# Side chains at the interface of a minibinder and a FadR/GntR regulator

The target is a FadR/GntR family transcriptional regulator from an unclassified Pantoea.

Target sequence: MAFREAIEPQAARLAALHATQAQRTELSLLFREMIAVCAASKFDLARWLEADSAFHRLIFHSTDNCFYIPFGNLLETIFKCFFTWPSSAQDIFLDEHRKIYEAIMIGDADAAHRASMNLMLNSTQPRL

Starting binder sequence: SIREEIEDGIRILALFVEYIKDIEEKLGLSDELRYELRRDSRRVYDEEAEAIIALIEELIEEER

This is the structural model for those sequences.
């Protein structure tokens, strides 16, 4: 938990400051995919995991910071470890992801940090 | 400053090591996931350590 609190909100802050227009465009496509997964008549967990890990990986890559990029590359493996838990730990929190996305799109670093911290605090995923 | 970046990097890397250890100890990982986690976390650790070393080398050169 302390590790995620130290890097995830800060990664979102840095992405809001440093993301290129191409990265912002890519983030909008990933968020559209997350919407599509949630709107489907049957929830596809594997599709969500791929979209969710890609969304957060792009945020780390958009920091333009050599310390954050490698941690982004680990996220798919980390998410797999948590998503093998009982189904109650698999809530998706689309609105919380939307707030991060919107803050990055407008370049609001403080809002991005807050939204990322709120997602972590509101998640029902198992905590260490 | 470069000093602050080094200090933050070291702190974050220490937290990372504890986080991975907690995952391995507290989650019932399959053998396959445990192997993947160890392989991937080792690679990330090495990359982060190299980034910190590069900053230390830069600090030494700057203070010369």
């Amino acid at each position: 938990m302390a590790f995620r609190e130290a890097i995830e909100p800060q990664a979102a802050r840095l992405a809001a400051l440093h993301a290129t227009q191409a990265q912002r465009t890519e983030l909008s496509l990933l968020f559209r995919e997350m919407i599509a997964v949630c709107a489907a008549s049957k929830f596809d967990l594997a599709r969500w995991l791929e979209a969710d890990s890609a969304f957060h990986r792009l945020i780390f890559h958009s920091t333009d910071n050599c310390f954050y990029i490698p941690f982004g590359n680990l996220l798919e493996t980390i998410f797999k470890c948590f998503f093998t838990w009982p189904s109650s730990a698999q809530d998706i929190f689309l609105d919380e992801h939307r707030k991060i996305y919107e803050a990055i799109m407008i370049g609001d670093a403080d809002a991005a940090h807050r939204a990322s911290m709120n997602l972590m605090l509101n998640s029902t995923q198992p905590r260490l | 400053s470069i000093r602050e970046e080094i200090e933050d990097g070291i702190r974050i890397l220490a937290l990372f090591v504890e986080y991975i250890k907690d995952i391995e100890e507290k989650l019932g990982l399959s053998d396959e996931l445990r192997y993947e986690l160890r392989r991937d976390s080792r690679r990330v650790y090495d990359e982060e350590a190299e980034a910190i070393i590069a900053l230390i080398e830069e600090l030494i050169e700057e203070e010369r």

All structures and changes in binding described here come from computation, not measurement.

## The second helix at position 48

The first candidate carries E48R, and what it produces is far weaker predicted binding than the starting design. The binder's E48, in its second helix, packs against the target's F67, P70 and F71. Arginine reaches the same residues, but nearby the binder's E47 loses the target's P70, and its I52 loses F67. A longer, oppositely charged side chain may keep its own contacts while pushing its neighbours away. The starting design stays.

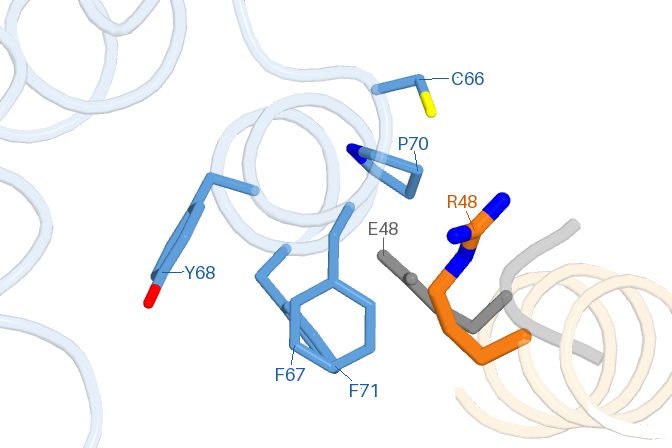
E48R beside the target's F67, P70 and F71, with the old side chain in gray, the new one in orange and target residues in blue. Each close-up shows one of several predicted models, with close polar atoms joined by dashes; the text counts only contacts that most of the models share.

Against the target, the E48T form is predicted to perform worse than the starting design. Threonine keeps only the target's F67, giving up P70 and F71, and the binder's I12 loses the target's F3. Threonine branches close to the backbone and is a poor helix former, so its shape may suit this site badly.

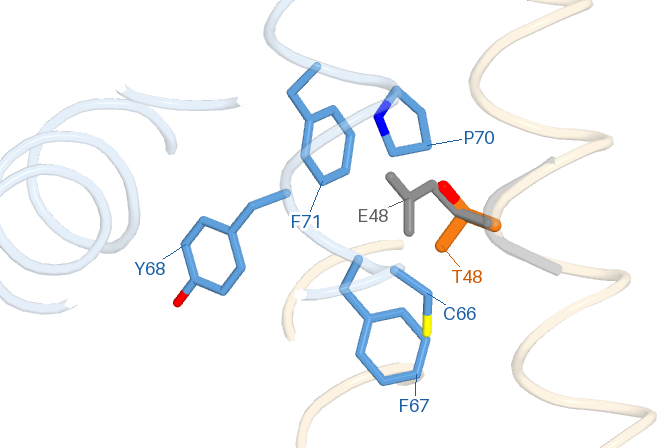
E48T with the target's F67, P70 and F71.

## The helices and their connecting loop

The model says Y19N weakens the interface. The binder's Y19, in the first helix, lies against the target's F3, R4 and L128, which come from opposite ends of that chain. Asparagine holds on to F3 alone. A small polar amide probably cannot replace the reach and broad surface of the ring, and tyrosine stays.

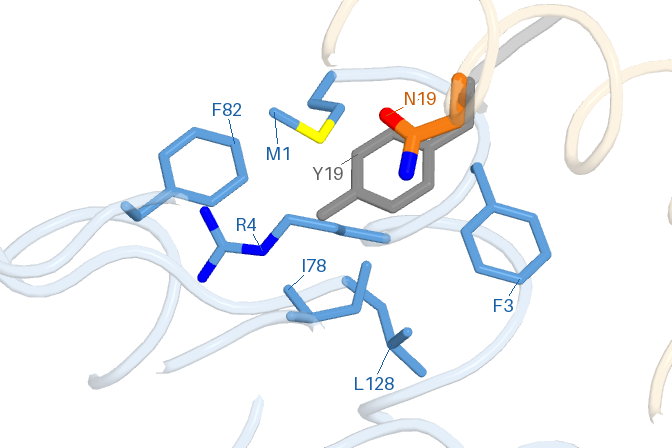
Y19N with target residues including F3, R4 and L128.

With D40S in place, the binder is expected to hold the target about as before. The binder's D40, in the second helix, forms a hydrogen bond with the target's T77, whereas serine only grazes L74 and T77. Meanwhile the binder's E36, a helical turn away, begins to pack against T77 and hydrogen-bond to it. That exchange may explain the even result. D40 is retained.

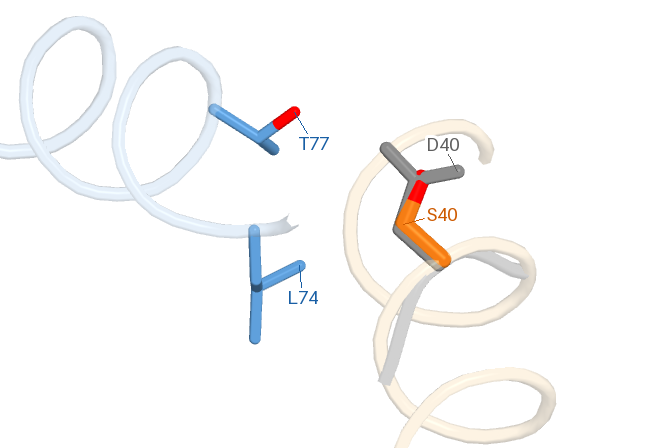
D40S with the target's L74 and T77.

Set against the starting design, still the best design so far, the L29W variant is far inferior in predicted binding. The binder's L29 sits in the loop between the helices and rests on the target's C81. With tryptophan, the model finds no reliable arrangement of the complex, so the new contacts cannot be described. The large ring system may simply not fit where leucine does.

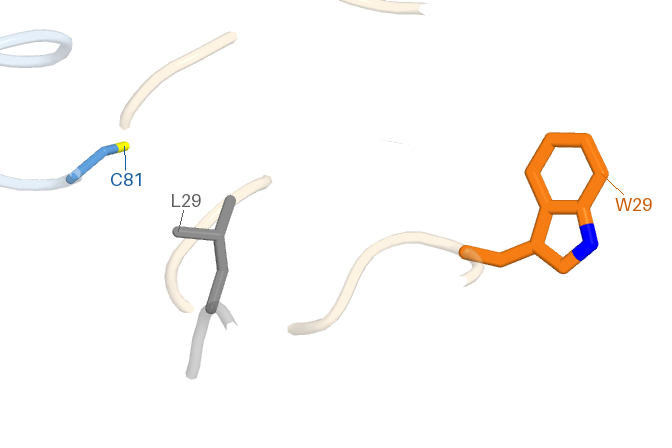
L29W, superimposed on the earlier design's pose, with the target's C81.

What L27W produces is essentially unaltered predicted binding. The binder's L27, also in the loop, packs against the target's C81 and F82. Tryptophan preserves both and extends to W85 and P126. There appears to be more room here than at position 29, but touching more of the target does not guarantee a gain, and leucine stays.

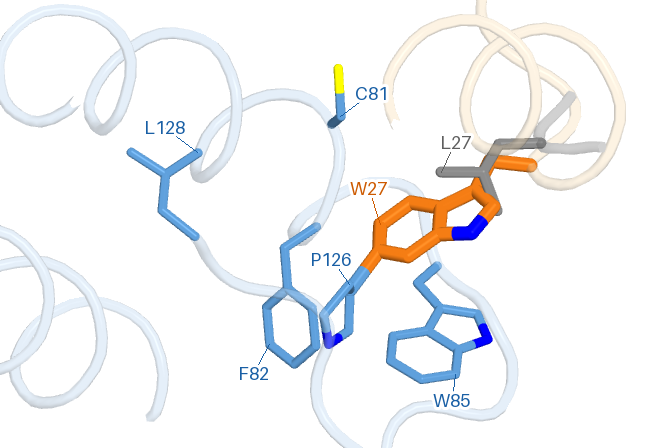
L27W with target residues including C81, F82, W85 and P126.

## The first helix and the target's N-terminal end

The L15F form is predicted to perform worse than the best design so far. The binder's L15 packs against the target's A2 and F3, and phenylalanine adds A6. Elsewhere the binder's A51 gains the target's C66, but its I12 loses F3. One reading is that the bulkier ring shifts the helix, trading a useful contact for less valuable ones.

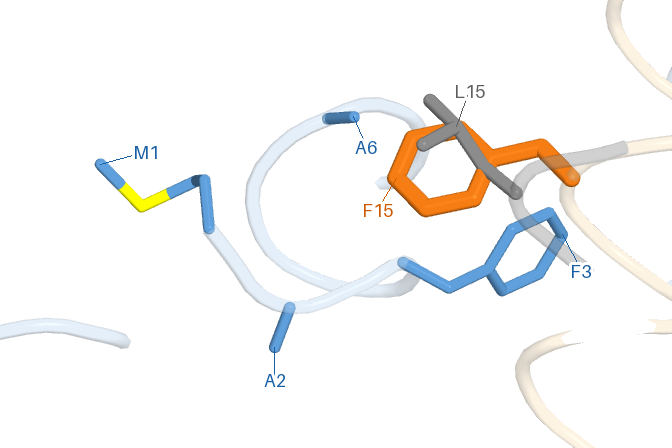
L15F with the target's M1, A2, F3 and A6.

According to the model, R11Y leaves the interface about as strong as it was. The binder's R11 only brushes the target's A6, and tyrosine makes no consistent contact with the target. Exchanging a charge for an aromatic ring probably matters little at such a peripheral position. The replacement is not carried forward.

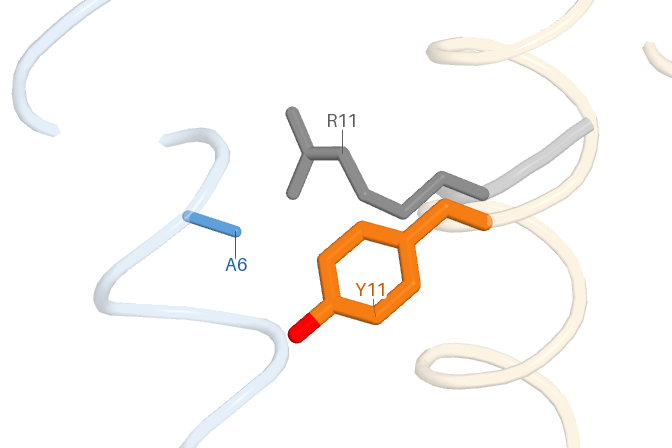
R11Y with the target's A6.

With Y19I, the binder is predicted to bind much more loosely. Isoleucine keeps the target's F3 but loses tyrosine's contacts with R4 and L128. The disturbance spreads along the helix: the binder's I12 loses the target's F3 and I7, while its L15 exchanges A2 for I7. Since isoleucine fares worse than polar asparagine did, hydrophobicity alone seems insufficient here.

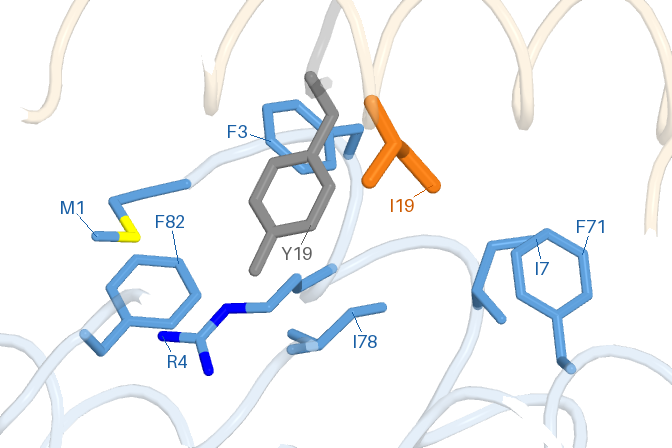
Y19I with target residues including F3, R4 and I7.

## The second helix along the target's P70 to C81

Compared with the best design so far, the L37Y variant has far inferior predicted binding. The binder's L37 packs against the target's T77 and C81. The tyrosine variant yields no dependable docked structure, so any explanation is tentative. A rigid ring tipped with a hydroxyl may be too long for the space leucine fills.

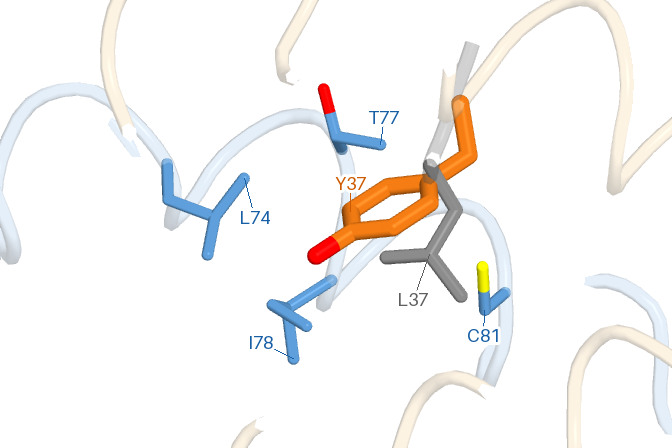
L37Y, superimposed on the earlier design's pose, with the target's L74, T77, I78 and C81.

What V44D produces is much weaker predicted binding. The binder's V44 lies against the target's P70 and F71, both nonpolar. With aspartate, the model cannot place the binder with confidence. Burying a carboxylate strips away its water, and these side chains offer no hydrogen bonds in return, which is a plausible cause. Valine stays.

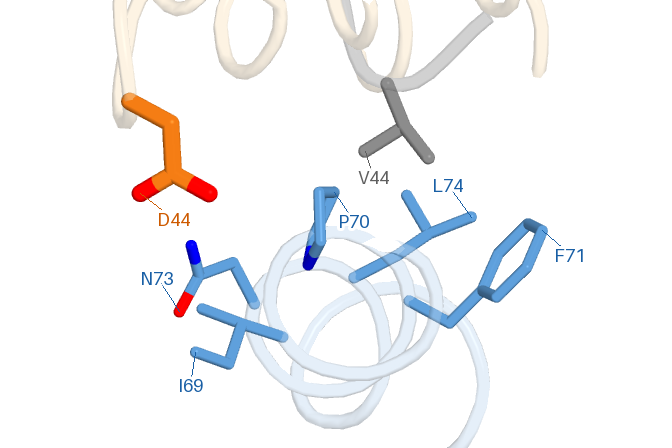
V44D, superimposed on the earlier design's pose, with target residues including P70, F71 and L74.

## The first helix at positions 19 and 23

The Y19V form is predicted to perform far worse than the best design so far, which remains the starting design. Valine retains only the target's F3, without R4 or L128. As with isoleucine, the binder's I12 loses the target's F3 and I7, and its L15 loses A2. All the replacements at position 19 sacrifice the ring's reach. Valine and isoleucine also branch next to the backbone, which may disturb the helix and explain their larger penalty relative to asparagine.

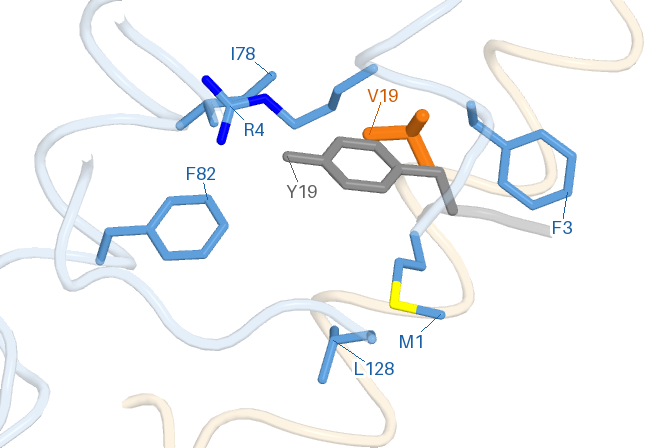
Y19V with target residues including F3, R4 and L128.

The model says I23Y weakens the interface. The binder's I23, near the end of the first helix, contacts the target's C81, F82 and L128. Tyrosine keeps F82 and gains I78 but gives up C81 and L128, while the binder's L27 loses F82. The ring seems to crowd a site that a compact aliphatic side chain fits well.

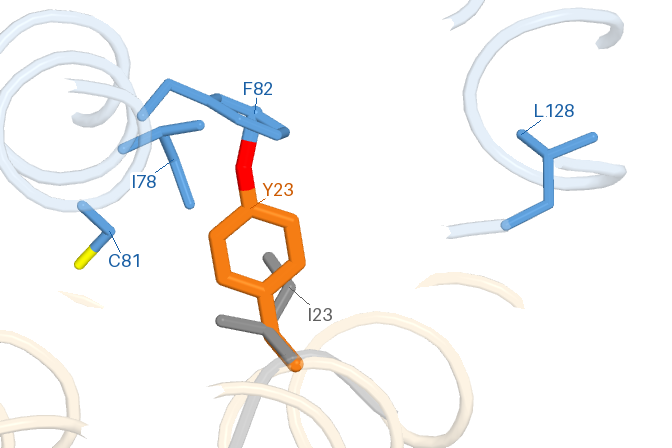
I23Y with the target's I78, C81, F82 and L128.

## Around the target's F67

With G9D, the binder is predicted to bind more tightly. The binder's G9, in the first helix, hardly reaches the target's F67, whereas aspartate packs against it. On the second helix, the binder's E48 gains a hydrogen bond to the backbone of the target's F71, and A51 gains C66. Aspartate makes no salt bridge with the target, so the benefit may come from filling a gap, or from replacing flexible glycine in a helix. This candidate becomes the best design so far.

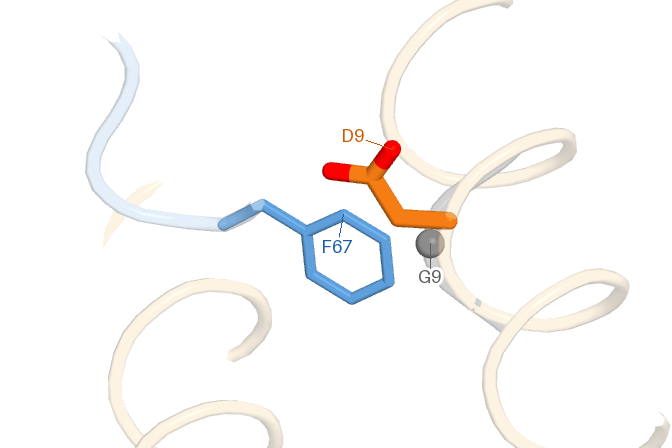
G9D with the target's F67.

Set against that G9D design, the variant that adds E48A is superior in predicted binding. Alanine keeps the target's F67 and F71, but gives up P70 and the new backbone hydrogen bond. The binder's L13 now reaches the target's F67, while its I12 loses F71. The lost contacts do not explain a gain. Possibly a small, helix-favoring side chain lets the surfaces settle together without burying a charge, a combination that neither arginine nor threonine offers, although those were tried without G9D. G9D/E48A is carried forward.

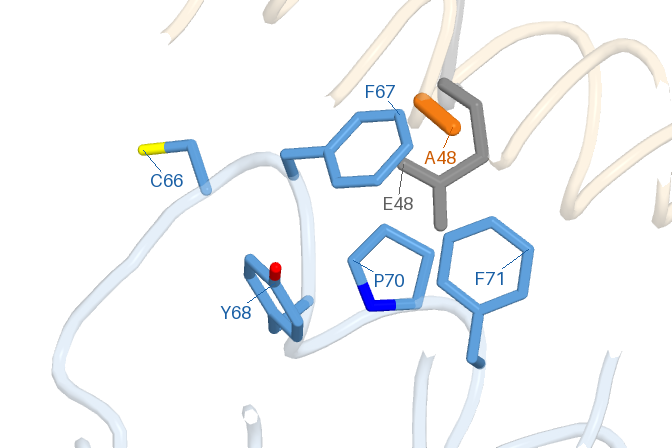
E48A with the target's F67, P70 and F71.

## Beside the target's K80

What E36L produces is about the same predicted binding as G9D/E48A. The binder's E36, in the second helix, forms a salt bridge with the target's K80. Leucine cannot, and only skims T77; the binder's L33 also loses the target's C81. These losses have no clear effect, perhaps because a salt bridge exposed to water often contributes little. Glutamate is retained.

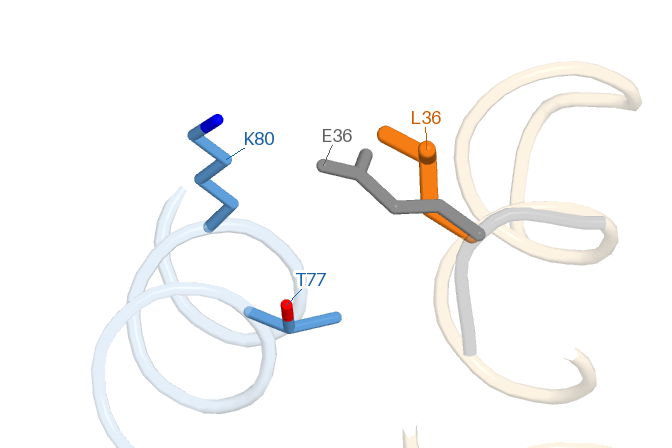
E36L with the target's T77 and K80.

## The whole interface

The best design overall is G9D/E48A. Its predicted binding is far better than that of the starting design, and its interface is modelled with confidence.

Final binder sequence: SIREEIEDDIRILALFVEYIKDIEEKLGLSDELRYELRRDSRRVYDEAAEAIIALIEELIEEER

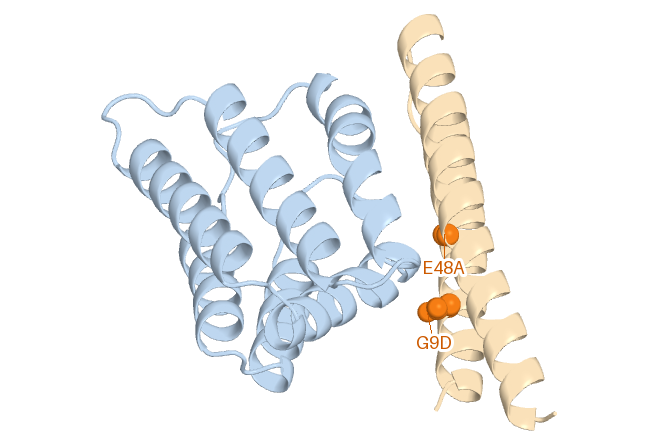
The final complex, with the target in pale blue, the binder in pale orange and the side chains that differ from the start as orange spheres.

The predictions favor a largely nonpolar interface with closely matched shapes. In the final model, the binder's D9, I12, L13, A48, A51 and I52 gather around the target's F67, while its I12, L15, F16 and Y19 cover the target's F3. Both gains arise beside F67, with aspartate in place of glycine at binder position 9 and alanine at 48. Arginine and threonine are disfavored at 48.

Elsewhere on the binder, the predictions favor tyrosine at 19 to span the target's F3, R4 and L128, and nonpolar valine at 44 against P70, F71 and L74. Aliphatic side chains are preferred at binder position 15, beside the target's A2 and F3, and at 23, 29 and 37, around its C81. The changes to avoid are aromatic rings at those aliphatic sites, shorter side chains at 19 and a carboxylate at 44.

Binder positions 11, 27, 36 and 40 tolerate the replacements tried, without predicted benefit. The polar links to the target's T77 and K80 appear individually dispensable, so the predictions favor preserving the nonpolar fit first.